# Side chains at a minibinder's interface with orotate phosphoribosyltransferase

Our target is orotate phosphoribosyltransferase from Flavobacteriia: MLLKTDPATVNASAKTVFEFLSDSKNIEHLLPADKISDFKADEEGCSFKAQGGIVIPLIYVSKDANTKIHMKSGDKAPFSYTLSIILKETGESSCEGHMEFEANINMFMKMMVEKPLTSLFVVMTKNLQKQFD

Our starting design is a 93-residue minibinder: SKIAEAVVRLYDQFVADAAKWRKGELKIETYAENYGRGLDEIERETEKAPVGRDELLRLFRPFRRDMIKFHRKIVKEDGATEEELEIVDRILN

Modelled complex:
């Protein structure tokens, strides 16, 4: 399963946004606060609890300056996945950001998670934009 | 599809019931019974598949098992007693 969000314009440089996303505590600012709980962050990444109590860990795999933050599921995730936040520089004080989520899951699990995960990543992409408005 | 609709109903019912359980507004028996009913509905719709039924049922079995384990984990994390977990196990297993 591959989910991609439409790009959002961000009123900050790709470097500024990249440095912001490289601090796992700042990932909380992207999350729909009314839809999640138990946010935790450390040097390796973060985790939060989605509705229904599903724990979603995001562990940094690589931080490719200033174009990509690449994260993966941890061992306690319900299935293996990756999440990438992709940045494209568009000016000295502007960039575009979007998200790419990938998981190899069977069709029943896809039917269950595709819509709520798509909604989550759309909100996260919009909140990235709002963070730098 | 009818299968996808049943999967979405399981998810929606589970999210609503988990919230009620945390507030003390739902009996543990009802919480487990609703979840088991949702899984049974997905199985029934899968059994009606006009094409690929046997393959779909093979894929459903591990999904059902994982969903029961997941439900039990959430109920425990939300503060279920050992007696309440036994009730869940009786209803779903």
């Amino acid at each position: 399963m591959l989910l991609k969000t439409d790009p959002a314009t961000v009123n900050a440089s790709a470097k500024t946004v990249f440095e912001f996303l490289s601090d796992s505590k700042n990932i909380e600012h992207l999350l729909p606060a009314d839809k999640i709980s138990d946010f935790k962050a450390d040097e390796e990444g973060c985790s939060f609890k989605a509705q229904g109590g599903i724990v979603i860990p995001l562990i940094y795999v690589s931080k490719d300056a200033n174009t990509k933050i690449h994260m993966k599921s941890g061992d306690k995730a319900p299935f293996s996945y990756t999440l990438s936040i992709i940045l494209k520089e568009t000016g000295e004080s502007s960039c575009e950001g979007h998200m790419e989520f990938e998981a190899n899951i069977n069709m029943f699990m896809k039917m269950m998670v595709e819509k709520p995960l798509t909604s989550l990543f759309v909100v996260m992409t919009k909140n990235l934009q709002k963070q730098f408005d | 599809s009818k299968i996808a609709e049943a999967v979405v109903r399981l998810y929606d019912q589970f999210v609503a019931d988990a919230a009620k359980w945390r507030k003390g507004e739902l009996k543990i028996e009802t919480y487990a019974e609703n979840y088991g009913r949702g899984l049974d509905e997905i199985e029934r719709e899968t059994e009606k598949a006009p094409v690929g039924r046997d393959e779909l049922l093979r894929l459903f079995r591990p999904f059902r098992r994982d969903m029961i384990k997941f439900h039990r984990k959430i109920v425990k994390e939300d503060g279920a007693t050992e007696e309440e977990l036994e009730i869940v196990d009786r209803i779903l297993n």

Let's look at the site. On one side, the target offers a hydrophobic helical patch of M107, F108, M109 and M112, with M111 alongside, which all three binder helices approach. On the other, its strand and loop residues Q51, G52, G53 and I54 face binder helices 1 and 3.

Nothing here is measured; all structures and effects on binding are a model's predictions. We compare each candidate with the parent sequence, meaning the best design so far, and every replacement is in the binder.

## 1. A4K+P62E

Following A4K+P62E, predicted binding to the target is enhanced. In helix 1, K4 rests against target M111 as alanine does, while E62 adds a glancing contact with target N106. Lysine may cover the methionine better, and removing proline may steady helix 3, but we cannot divide the credit. Both replacements enter the parent sequence.

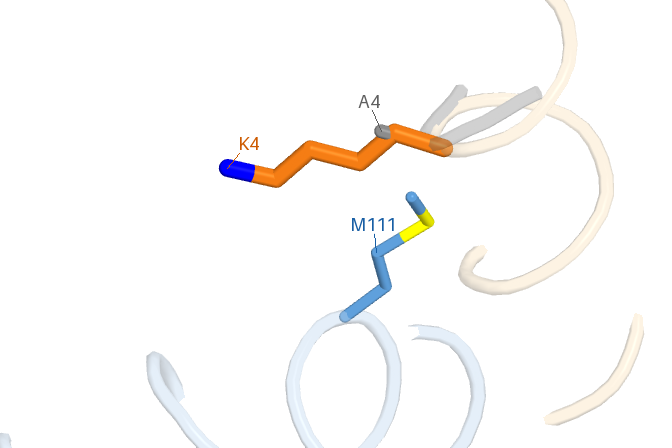
A4K beside target M111, with the old side chain gray, the new one orange and the target blue. In every panel, a dashed line is a polar contact in that particular model; the description keeps to bonds found in a majority of the models.

## 2. K4V+K73L

Upon K4V+K73L, the complex is predicted to form about as readily. V4 still meets target M111, suggesting that either side chain supplies enough nonpolar surface. L73 loses lysine's hydrogen bond to the target's K76 backbone, while binder I74 picks up target I54. We keep the parent sequence.

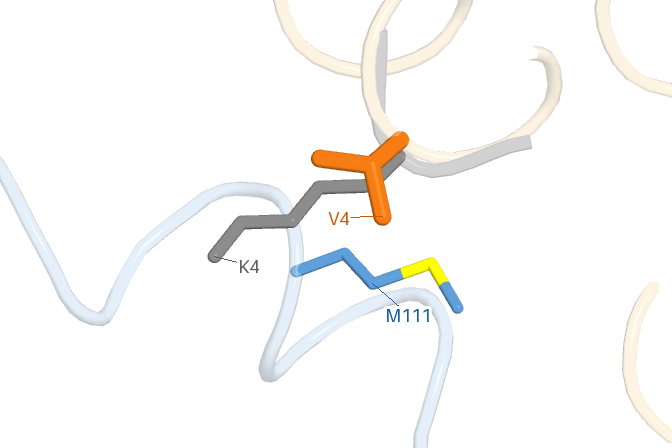
K4V beside target M111.

## 3. K4I+F14Q

If the binder undergoes K4I+F14Q, its complex is expected to form far less readily. The pose changes: position 4 moves from target M111 to M112, and position 14, also in helix 1, loses target G52. Polar glutamine may cover that glycine poorly, though either replacement could be responsible. Neither is kept.

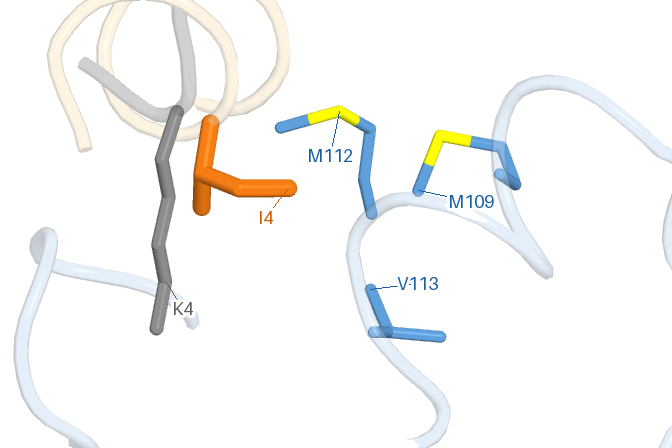
K4I with target M109, M112 and V113, the old binder laid onto the new pose.

## 4. F60Y

Think of F60Y as roughly neutral for predicted binding. Either ring on helix 3 lies against target F108, so the added hydroxyl seems to matter little. The parent sequence stands.

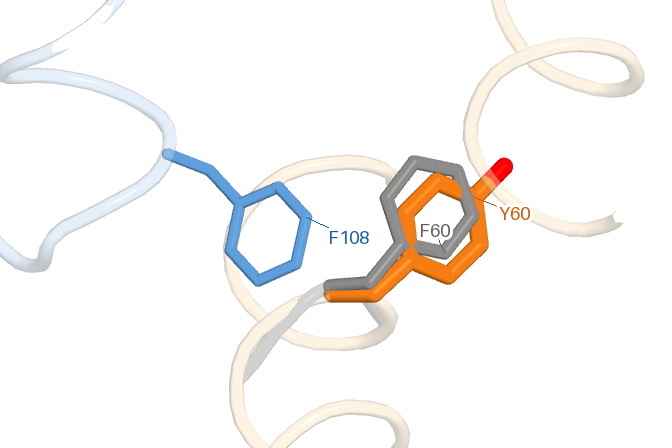
F60Y beside target F108.

## 5. V15L+L56F

Within the binder, V15L+L56F hardly alters predicted affinity. Position 15 in helix 1 still meets target Q51, and position 56 in helix 3 still meets target M107. The larger hydrophobic side chains find no new partners, and we keep neither.

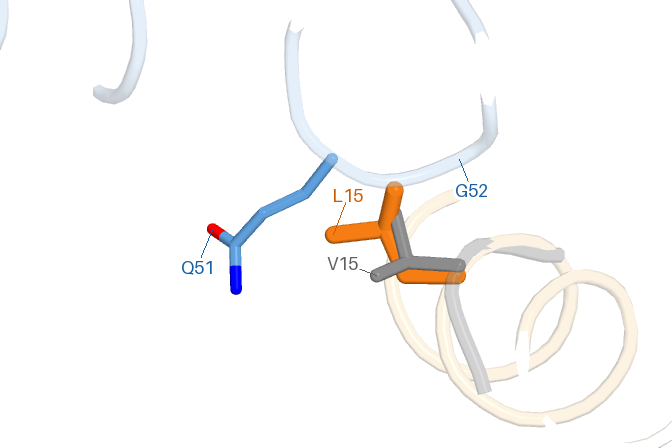
V15L with target Q51 and G52.

## 6. K73L

Following K73L alone, modelled binding is essentially unaltered. Leucine's side chain cannot donate the hydrogen bond from helix 3 to the target's K76 backbone. That bond apparently adds little, perhaps because water competes for it. K73 stays.

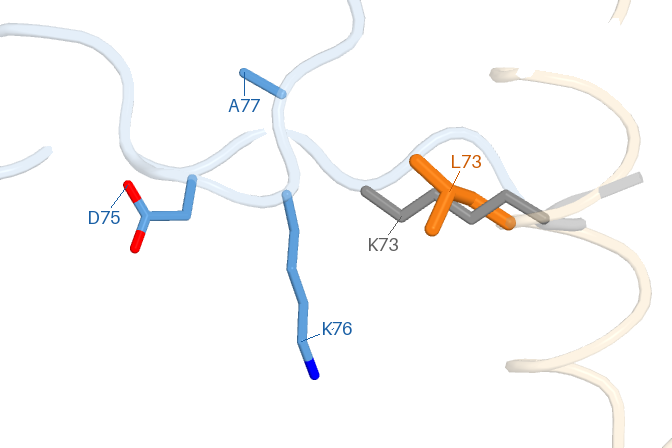
K73L with target D75, K76 and A77.

## 7. R22S+E62L

Upon R22S+E62L, the modelled complex forms about as readily. Helix 1 loses arginine's hydrogen bond to the target's G52 backbone, and position 62 no longer brushes target N106. Meanwhile, binder I74 reaches target I54, and binder D78 forms a salt bridge with target K49. Gains may offset losses, and the parent sequence remains.

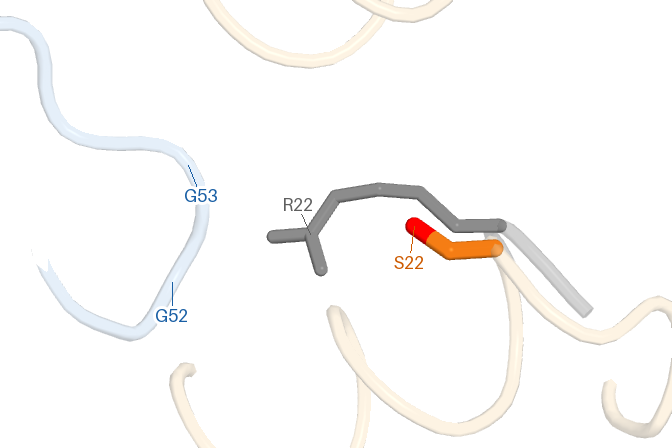
R22S with target G52 and G53.

## 8. R22K

If the binder undergoes R22K, we expect its complex to form about as readily. Lysine preserves the charge but loses the bond to target G52, while binder I74 again gains target I54. That hydrogen bond looks dispensable, though R22 stays.

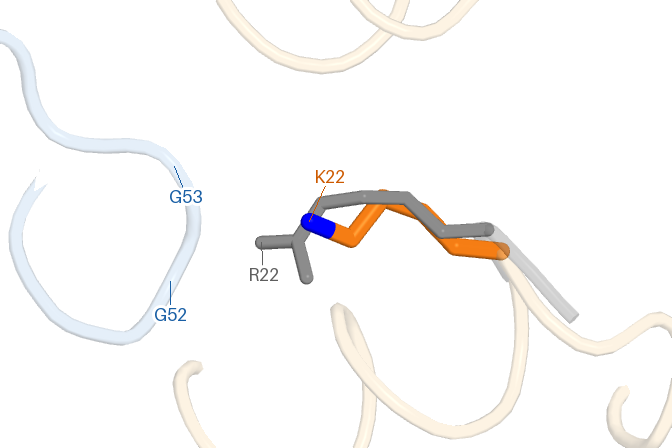
R22K with target G52 and G53.

## 9. I3Y

Think of I3Y as about neutral for computed binding. Near the start of helix 1, isoleucine touches target F108 and M111, whereas tyrosine touches only M111. Its broad ring may make up for the lost partner, but we keep I3.

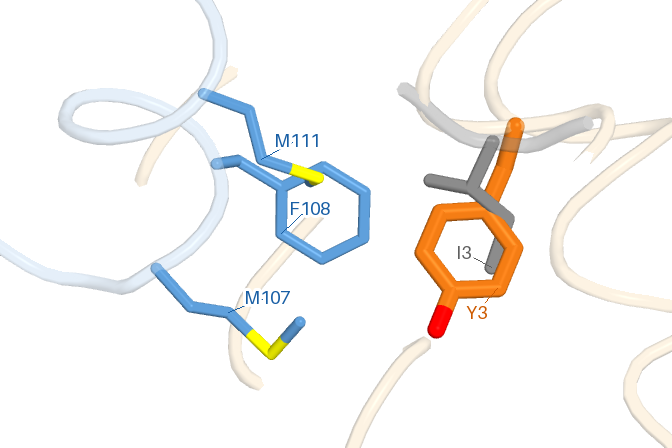
I3Y with target M107, F108 and M111.

## 10. I74W

Within the binder, I74W leaves predicted affinity much the same. The large ring on helix 3 exchanges target G53 for I54 and P78. Binder K73 leans on target K76, and binder E77 and D78 form salt bridges with target K76 and K49, respectively. However, binder M67 loses target M109, and binder F70 loses target I54. It looks like an even trade, so I74 stays.

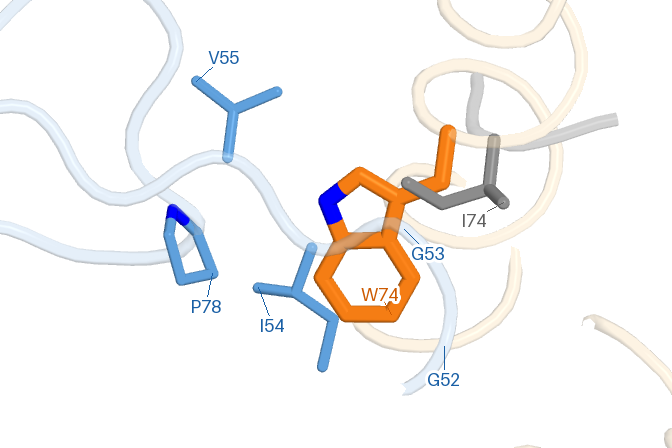
I74W with target G53, I54, P78 and their neighbours.

## 11. F14L+L56D

Following F14L+L56D, predicted binding is about unchanged. L14 only grazes target G52, where phenylalanine rests against it. D56 retains target M107 despite its charge, perhaps because the carboxylate can reach water. A salt bridge from binder D78 to target K49 appears and may compensate. Neither replacement is carried forward.

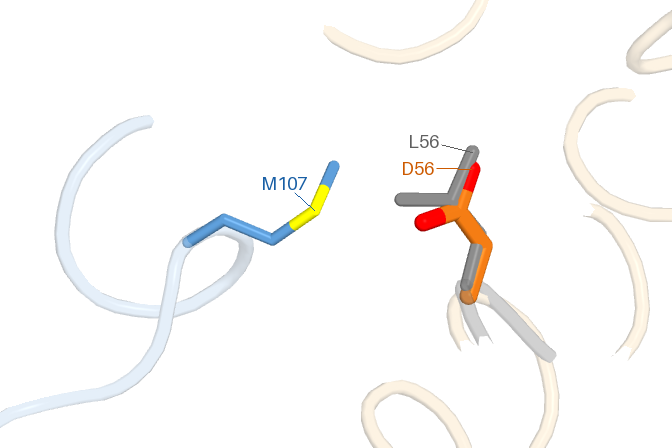
L56D beside target M107.

## 12. V15T

Upon V15T, the complex is predicted to form less readily. Both residues touch target Q51, so the contacts do not explain the drop. Threonine swaps a methyl for a hydroxyl, which may be costly to shield from water. We retain V15.

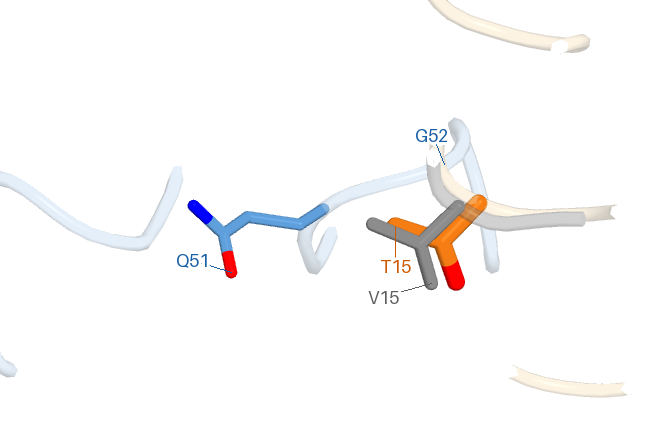
V15T with target Q51 and G52.

## 13. R22Y+I74H

If the binder undergoes R22Y+I74H, its complex is expected to form far less readily. In the parent sequence, R22 bonds to target G52 and I74 lies against target G53. This candidate cannot be placed reliably, so we have no new contacts to interpret. Two rings may crowd those glycines, but that is a guess. We keep neither.

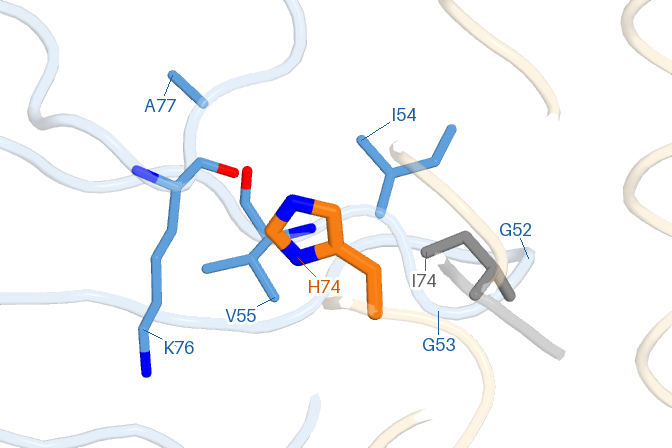
I74H with target G53, I54 and nearby residues, the candidate laid onto the parent sequence's pose.

## 14. K73R

Think of K73R as close to neutral for predicted binding. Arginine skims target K76, A77 and P78 without making lysine's backbone hydrogen bond. As with leucine, the position seems tolerant, and the parent sequence stands.

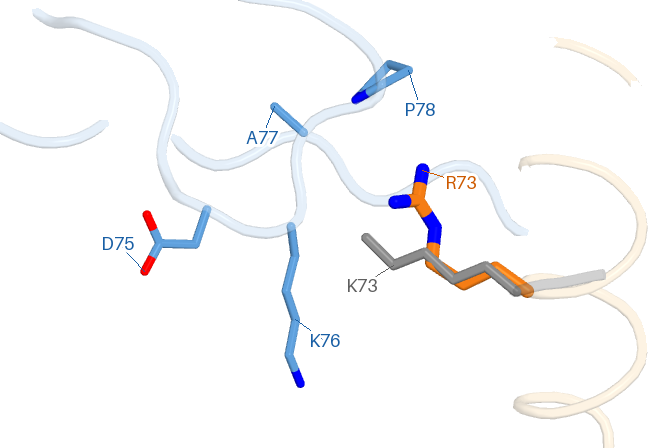
K73R with target D75, K76, A77 and P78.

## 15. A18H

Within the binder, A18H increases predicted affinity. This helix 1 position contacts target G52 before and after, but a flat ring may cover the exposed glycine backbone better than a methyl. Binder I74 gains target I54, binder D78 pairs with target K49, and binder M67 loses target M109. Those shifts also occur in neutral candidates, which points toward histidine itself. H18 joins the parent sequence.

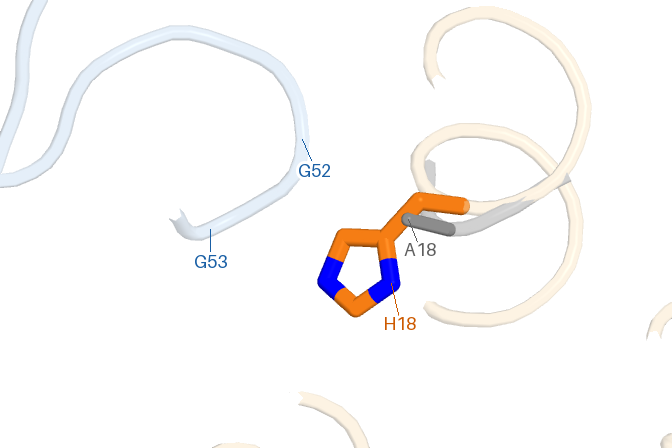
A18H with target G52 and G53.

## 16. E62F+F70Y

Following E62F+F70Y, modelled binding is reduced. Both helix 3 positions keep their partners: 62 grazes target N106, and 70 meets target I54 and P78. Elsewhere, binder F14, T46 and I74 lose target G52, F108 and G53, respectively, and binder R22 approaches the likewise positive target K49. Looser packing and repulsion may explain the result, though we cannot single out either replacement. Both are dropped.

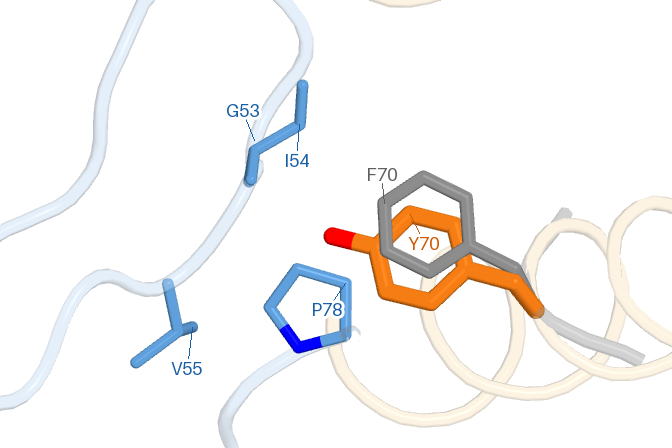
F70Y with target G53, I54, V55 and P78.

## 17. F63I

Upon F63I, the complex is predicted to form far less readily. From helix 3, phenylalanine spans target F108, M109 and M112; isoleucine reaches target N106 and F108 but neither methionine. Binder T46 also loses target F108, and binder L59 loses its backbone hydrogen bond to target N106. The shorter, branched side chain probably underfills this patch. F63 stays.

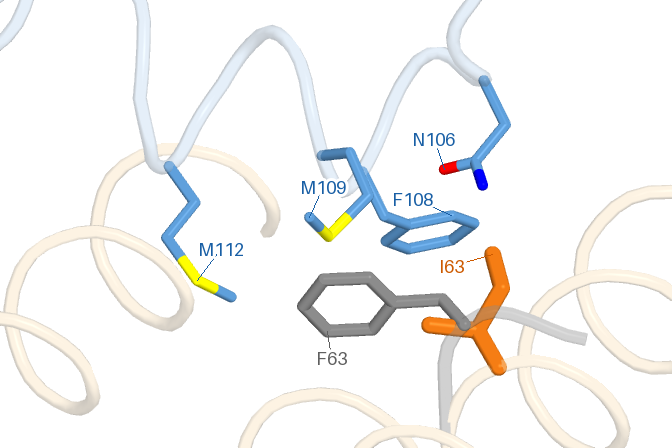
F63I with target N106, F108, M109 and M112.

## What this target wants

The best design in the series is candidate 15, carrying A4K+A18H+P62E: SKIKEAVVRLYDQFVADHAKWRKGELKIETYAENYGRGLDEIERETEKAPVGRDELLRLFREFRRDMIKFHRKIVKEDGATEEELEIVDRILN

Its predicted binding is far better than the starting design's, and its interface is modelled with confidence.

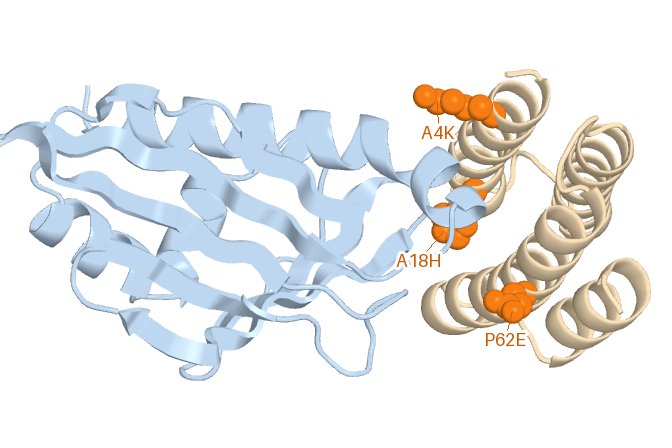
The final complex, with the target pale blue, the binder pale orange and side chains that differ from the start as orange spheres.

So what do the predictions favor? Over the target's helical patch, they favor hydrophobic cover, with an aromatic ring at binder position 63 surrounded by I3, V7, Y11, I42, L59, F60 and M67. Binder K4 and E62 help as a pair. Along target Q51 to I54, they favor histidine at binder position 18 and a nonpolar residue at 15, with F14, F70 and I74 completing the surface.

Binder positions 3, 56, 60 and 73 tolerate the replacements we have seen, and the hydrogen bonds from R22 and K73 appear optional. The predictions argue against F63I and V15T, and against the combinations K4I+F14Q, R22Y+I74H and E62F+F70Y. Close packing seems to matter more here than any single polar side-chain contact.